# Side-chain edits in a nanobody against a bacterial DUF1330 protein

The target was a bacterial DUF1330 domain-containing protein.

Target sequence: MNNYKEFITMLSSEFNRYLMENEKLAKKIPVNAMIIFQVDGEEEFNKWHKDVSLKNKESGQPVIFLNVKKWRTHSSIEELSMANP

Starting nanobody, numbered sequentially along the chain: EVKLVESGGGLVQPGGSLRLSCAASGRTSSIDYTGWYRQTPGKQRDLVAGITSGGSTKYGDSVKGRFTISRDNTKNTVYLQMNSLKPEDTAVYYCAAFIYDLEYDITIFYWGQGTQVTVSS

Structure prediction before any mutation:
Amino acid sequence: MNNYKEFITMLSSEFNRYLMENEKLAKKIPVNAMIIFQVDGEEEFNKWHKDVSLKNKESGQPVIFLNVKKWRTHSSIEELSMANP
Amino acid sequence: EVKLVESGGGLVQPGGSLRLSCAASGRTSSIDYTGWYRQTPGKQRDLVAGITSGGSTKYGDSVKGRFTISRDNTKNTVYLQMNSLKPEDTAVYYCAAFIYDLEYDITIFYWGQGTQVTVSS
């Protein structure tokens, strides 16, 4: 049973909260950017998420990788950085 | 394809009011976060106000108490009520949204085209 969709839904919700608290990150995100999370310790999820996202990427669409360094057991992103592909 | 459409900008006197709208159209994806930003020539976009699907809000310091952000989930629309407008509020106002597309399992941050607000005597 694959629950990656539940995990990405939770990450998306946590990213919403992170954006509210870190306004300068939003300013750096290009128009129409695809966001790909990379979560420390979640190698199988990271591969699935990246593969599905890039398969559905539009030509010329910017891609932004976000490194999720710290994760709380109750859905809180504690540290995040923008990475180059 | 999701599109963000801003409306409600225009010319207004100091002390006046405007209400901006940001409507999402296209695919059936829900909007998880919407923010209003503004930009004057030669500067980067600054956060004006943001709102999440759960209703949490944040305002830039220069607009607190004068601007109110709200959302209508039934219309998939976010509003920015701007009261007590000042000449320094003159800018192009952009809406931005963070959207997770459940059908394709992709996450995208969209920007609208912008709407001009001019506060002048």

All structures and binding outcomes came from computer models, not from measurements.

1. The edits D32Q in CDR1 and F109L in CDR3 together lowered predicted affinity relative to the starting design, which remained the parent. D32 had made a backbone hydrogen bond to target N16, while F109 lay against target L19 and I29 and paired its backbone with target N32 and A33. The variant could not be placed reliably, so neither edit could be singled out.

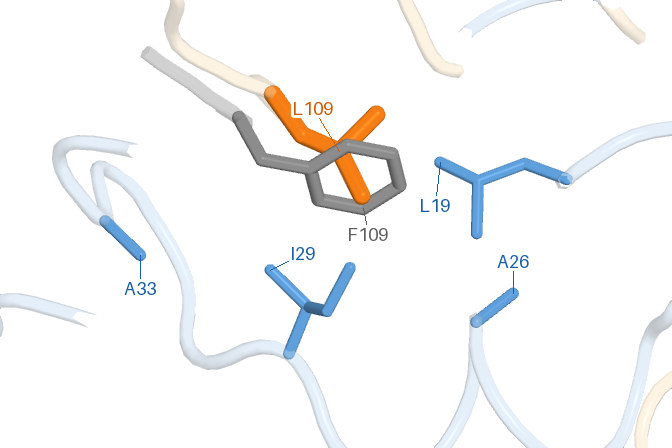
Binder edit F109L is shown with the old side chain in gray, the new one in orange, and target L19, A26, I29 and A33 in blue. Dashes in these pictures mark polar contacts in a single prediction; the text counts only contacts that most of the models share.

2. L102R in CDR3 raised predicted affinity, and this variant became the parent. Leucine had only grazed target T9, whereas arginine formed a hydrogen bond with it. A long polar side chain probably suited the threonine hydroxyl better than a hydrocarbon did.

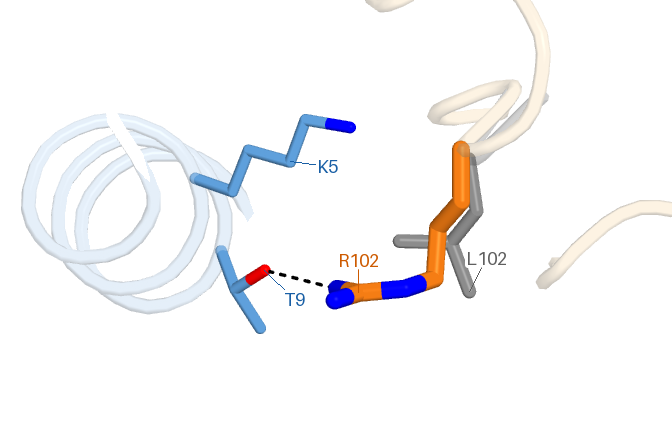
Binder edit L102R is shown with target K5 and T9.

3. The F109Y variant was predicted to bind worse. Tyrosine preserved the backbone pairing and the contact with target I29 but lost target L19 and A26. Its added hydroxyl may have been hard to accommodate on this nonpolar patch.

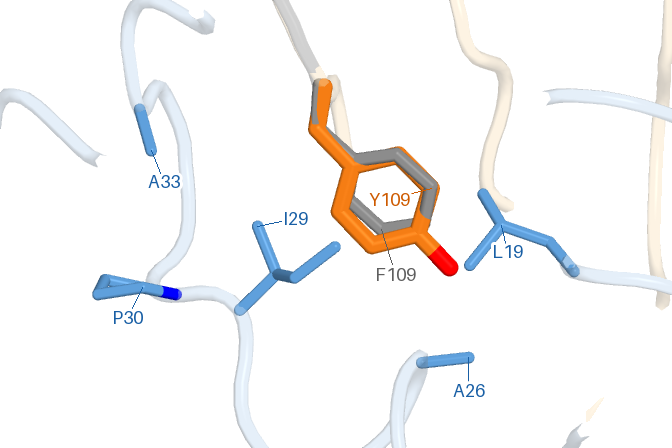
Binder edit F109Y appears beside target L19, A26, I29, P30 and A33.

4. The calculation strongly disfavored F98G with D105G, both in CDR3. In the parent, F98 rested against target S12, F15, I35 and F37, while D105 touched target W48 and formed a salt bridge with target K5. No dependable complex emerged. Glycine removed both side chains and may also have loosened the loop.

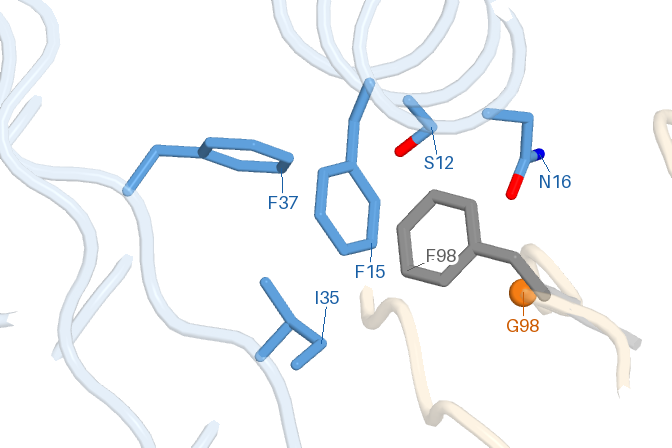
Binder edit F98G is drawn with target S12, F15, N16, I35 and F37.

5. Combining T52Y in CDR2 with Y104N in CDR3 gave much lower predicted affinity. T52 had contacted target N16 and M20, and Y104 had met target N56 through packing and a backbone hydrogen bond. Tyrosine might have crowded the helix bearing target M20, but the variant's placement was too uncertain to tell.

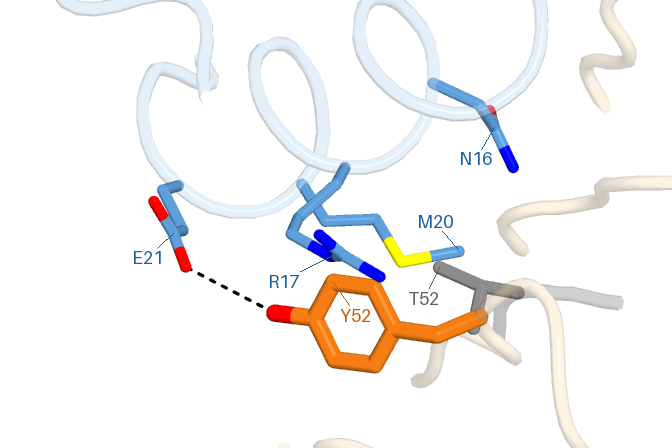
Binder edit T52Y is shown near target N16, R17, M20 and E21.

6. With S56I in CDR2 and I108F in CDR3, the nanobody was predicted to bind much worse. S56 had lightly brushed target M20, and I108 had leaned on target N32. Both edits added nonpolar bulk, but without a reliable model of the complex the cause stayed open.

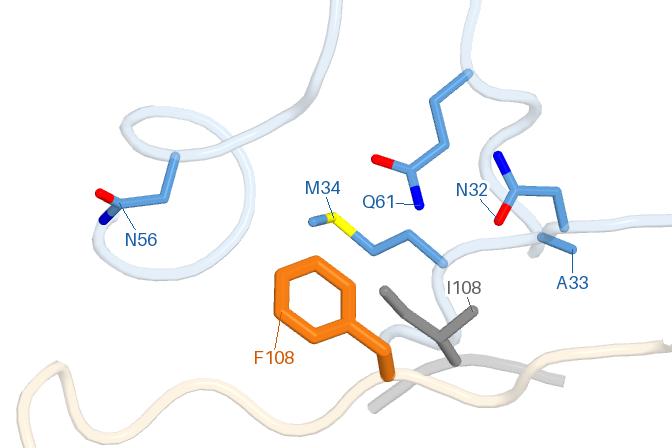
Binder edit I108F appears with target N32, A33, M34, N56 and Q61.

7. K58I in CDR2 was disfavored by the calculation. Lysine had lain along target M20 and donated a hydrogen bond to its backbone. Isoleucine's shorter, branched side chain offered neither that reach nor a donor, a plausible explanation although its new contacts could not be established.

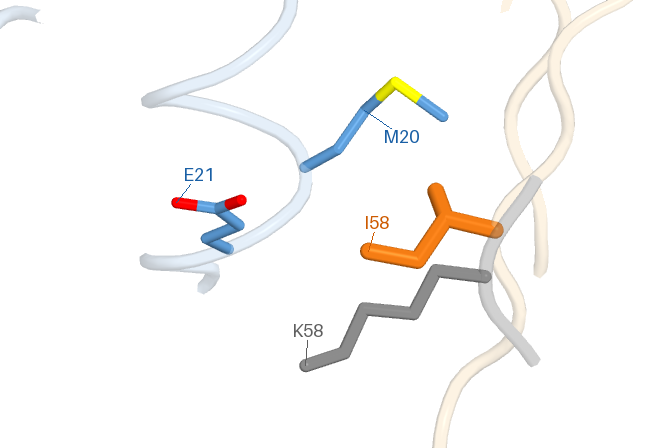
Binder edit K58I is drawn beside target M20 and E21.

8. Predicted affinity was lower with R102S. The hydrogen bond to target T9 disappeared, and serine made only glancing contact with target K5. Polarity alone therefore seemed insufficient here, and arginine's length probably mattered too.

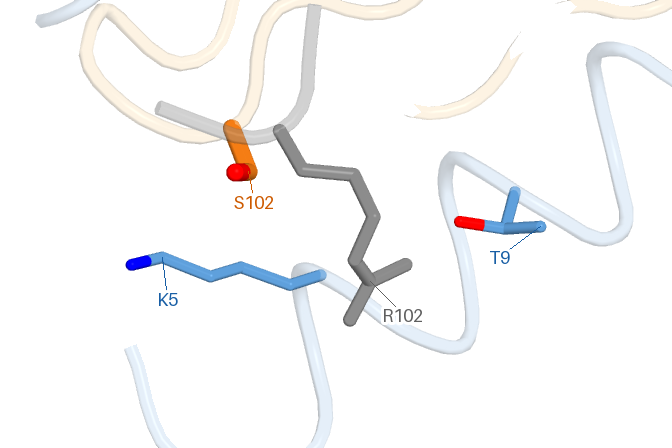
Binder edit R102S appears with target K5 and T9.

9. D105N also lowered predicted affinity. Asparagine stayed against target W48 but lost both the salt bridge and the packing with target K5. Because it resembled aspartate in size but lacked the charge, the result suggested that engaging this lysine was useful.

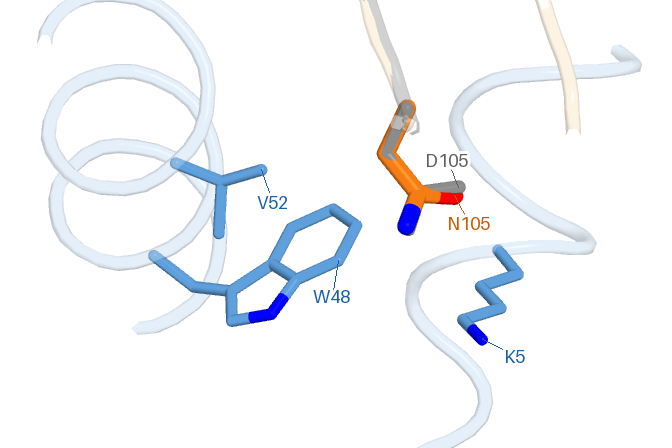
Binder edit D105N is shown with target K5, W48 and V52.

10. D105W left predicted affinity about the same, and the parent was retained. Tryptophan gave up the salt bridge but lay against both target K5 and W48, while binder Y100 gained a hydrogen bond to target T9. The broad ring may have compensated for the missing charge, although contacts elsewhere were both gained and lost.

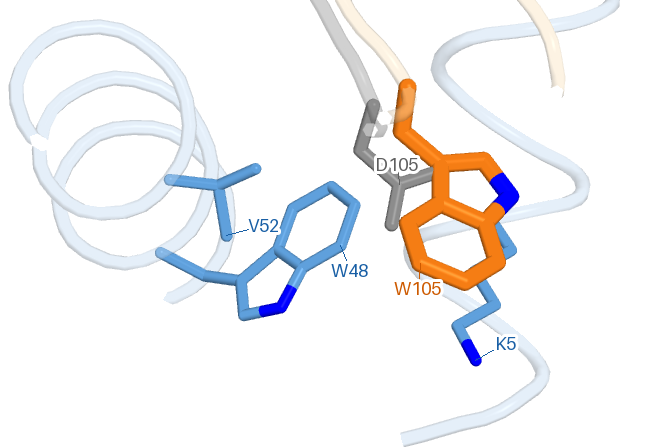
Binder edit D105W is drawn with target K5, W48 and V52.

11. The variant carrying S56T and D105Y was predicted to bind worse. It altered a marginal contact with target M20 and removed the charge that had paired with target K5. Its binding arrangement was unresolved, so the effect of tyrosine could not be separated from that of threonine.

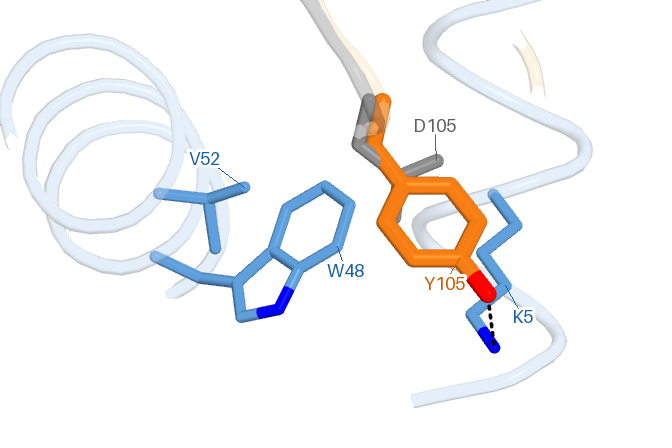
Binder edit D105Y appears beside target K5, W48 and V52.

12. F98K with F109P was strongly disfavored by the calculation. The parent's rings had covered nonpolar target residues including F15, L19, I29 and F37. No trustworthy placement was obtained, but burying a lysine there would probably be costly, and proline lacked the amide hydrogen used in backbone pairing.

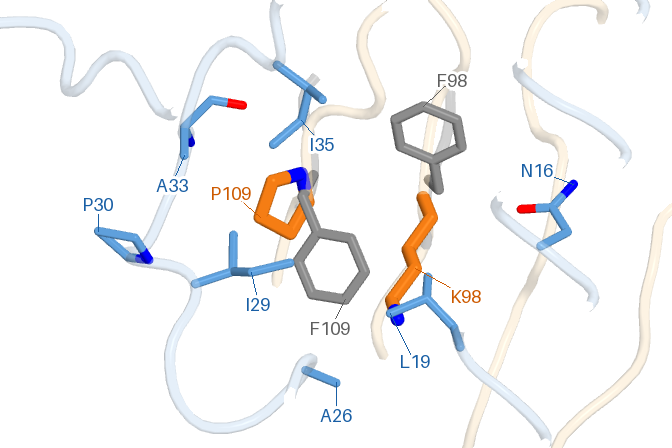
Binder edits F109P and F98K are overlaid on the parent's pose, with target N16, L19, A26, I29, P30, A33 and I35.

13. Y104L and T107F, both in CDR3, gave much higher predicted affinity, and this variant became the parent. L104 still touched target N56, though without the backbone hydrogen bond. F107 kept threonine's contact with target I8 and its backbone pairing with target I35, and added packing against target S12, I35, F37 and H49. Filling this largely nonpolar space between helices and strands was a likely source of the gain, but neither edit was tested alone.

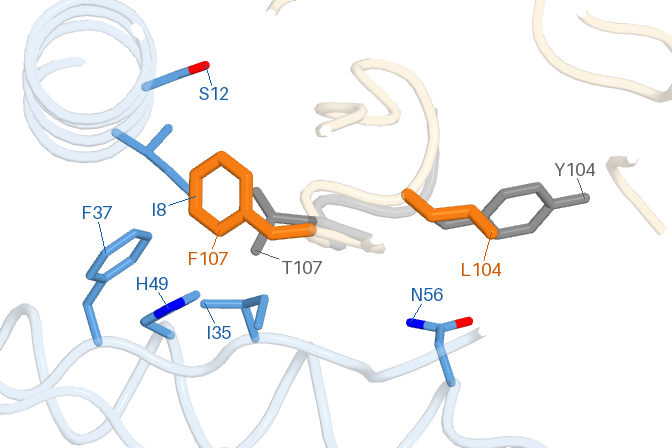
Binder edits T107F and Y104L are shown with target I8, S12, I35, F37, H49 and N56.

14. S53A in CDR2 with F109L was predicted to bind much worse than the new parent. A53 made no steady contact, losing serine's backbone hydrogen bond to target N16. L109 retained the backbone pairing and target I29 but no longer reached target L19, A26 or I35. The thinner packing resembled that of F109Y, although either edit could have contributed.

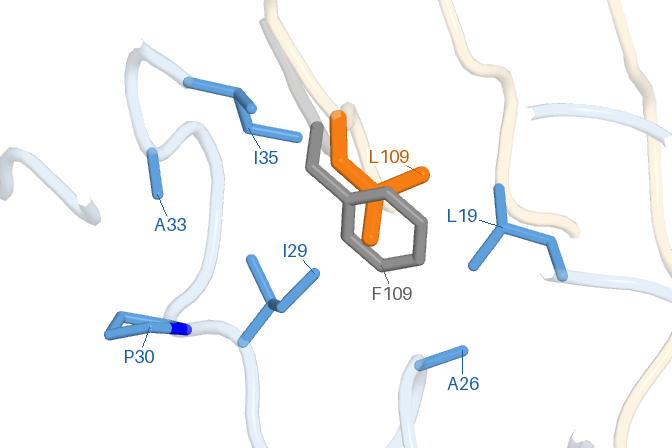
Binder edit F109L is drawn with target L19, A26, I29, P30, A33 and I35.

15. Predicted affinity fell sharply with the CDR3 edits Y100L and F107P. L100 kept tyrosine's contacts with target I8 and S12 and added target T9. P107 retained a backbone hydrogen bond to target I35 and packing with target I35 and H49, but lost target I8, S12 and F37. This pointed toward the missing phenylalanine ring, without isolating it as the cause.

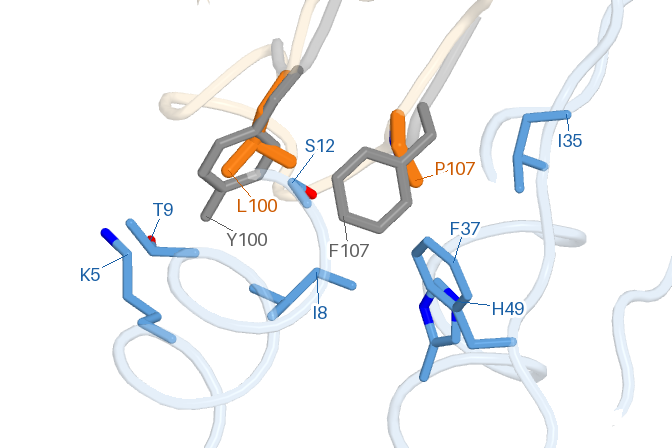
Binder edits F107P and Y100L appear with target K5, I8, T9, S12, I35, F37 and H49.

16. F109W was about neutral in the calculation and was not carried forward. Tryptophan reproduced phenylalanine's packing with target L19, A26, I29 and I35, along with its backbone pairing. The patch apparently accepted a larger ring without rewarding it.

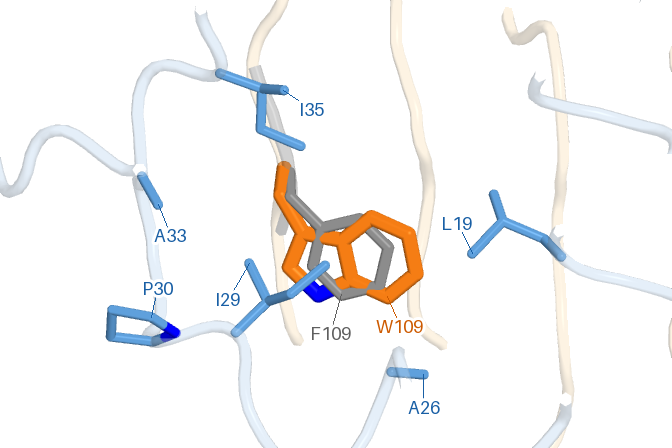
Binder edit F109W is shown beside target L19, A26, I29, P30, A33 and I35.

The best design overall was variant 13, which carried L102R, Y104L and T107F. It was predicted to bind much better than the starting nanobody, and its interface was modelled with moderate confidence.

Final sequence: EVKLVESGGGLVQPGGSLRLSCAASGRTSSIDYTGWYRQTPGKQRDLVAGITSGGSTKYGDSVKGRFTISRDNTKNTVYLQMNSLKPEDTAVYYCAAFIYDRELDIFIFYWGQGTQVTVSS

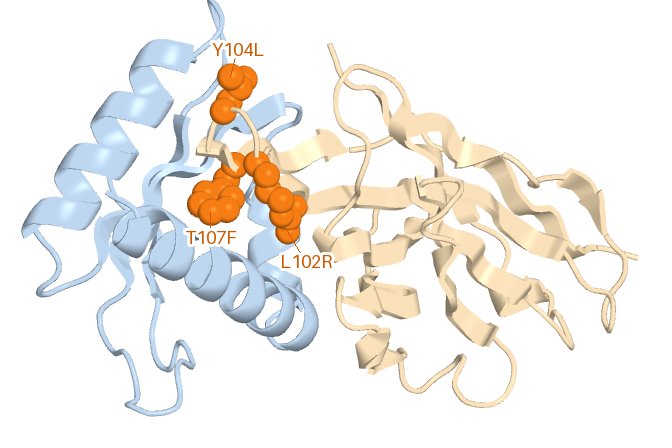
The final complex is shown with the target in pale blue, the binder in pale orange, and the side chains from L102R, Y104L and T107F as orange spheres.

Against this target, the predictions favored a CDR3 that paired its backbone with target N32, A33 and I35 while covering the neighboring nonpolar surface with aromatic rings. Binder position 109 was best served by phenylalanine or tryptophan, both of which reached target L19 and A26. Phenylalanine at binder 98 and 107 and leucine at 104 were also favored, though only on evidence from paired edits.

Around that core, the calculation preferred long hydrogen-bond donors at binder 58 and 102, and either aspartate or tryptophan at 105 to engage target K5. It disfavored shortening those donors, placing asparagine at 105 or adding a hydroxyl to the ring at 109. Paired edits that replaced the core rings with glycine, lysine, leucine or proline also lowered predicted affinity, as did those that introduced large rings at binder 52 or 108.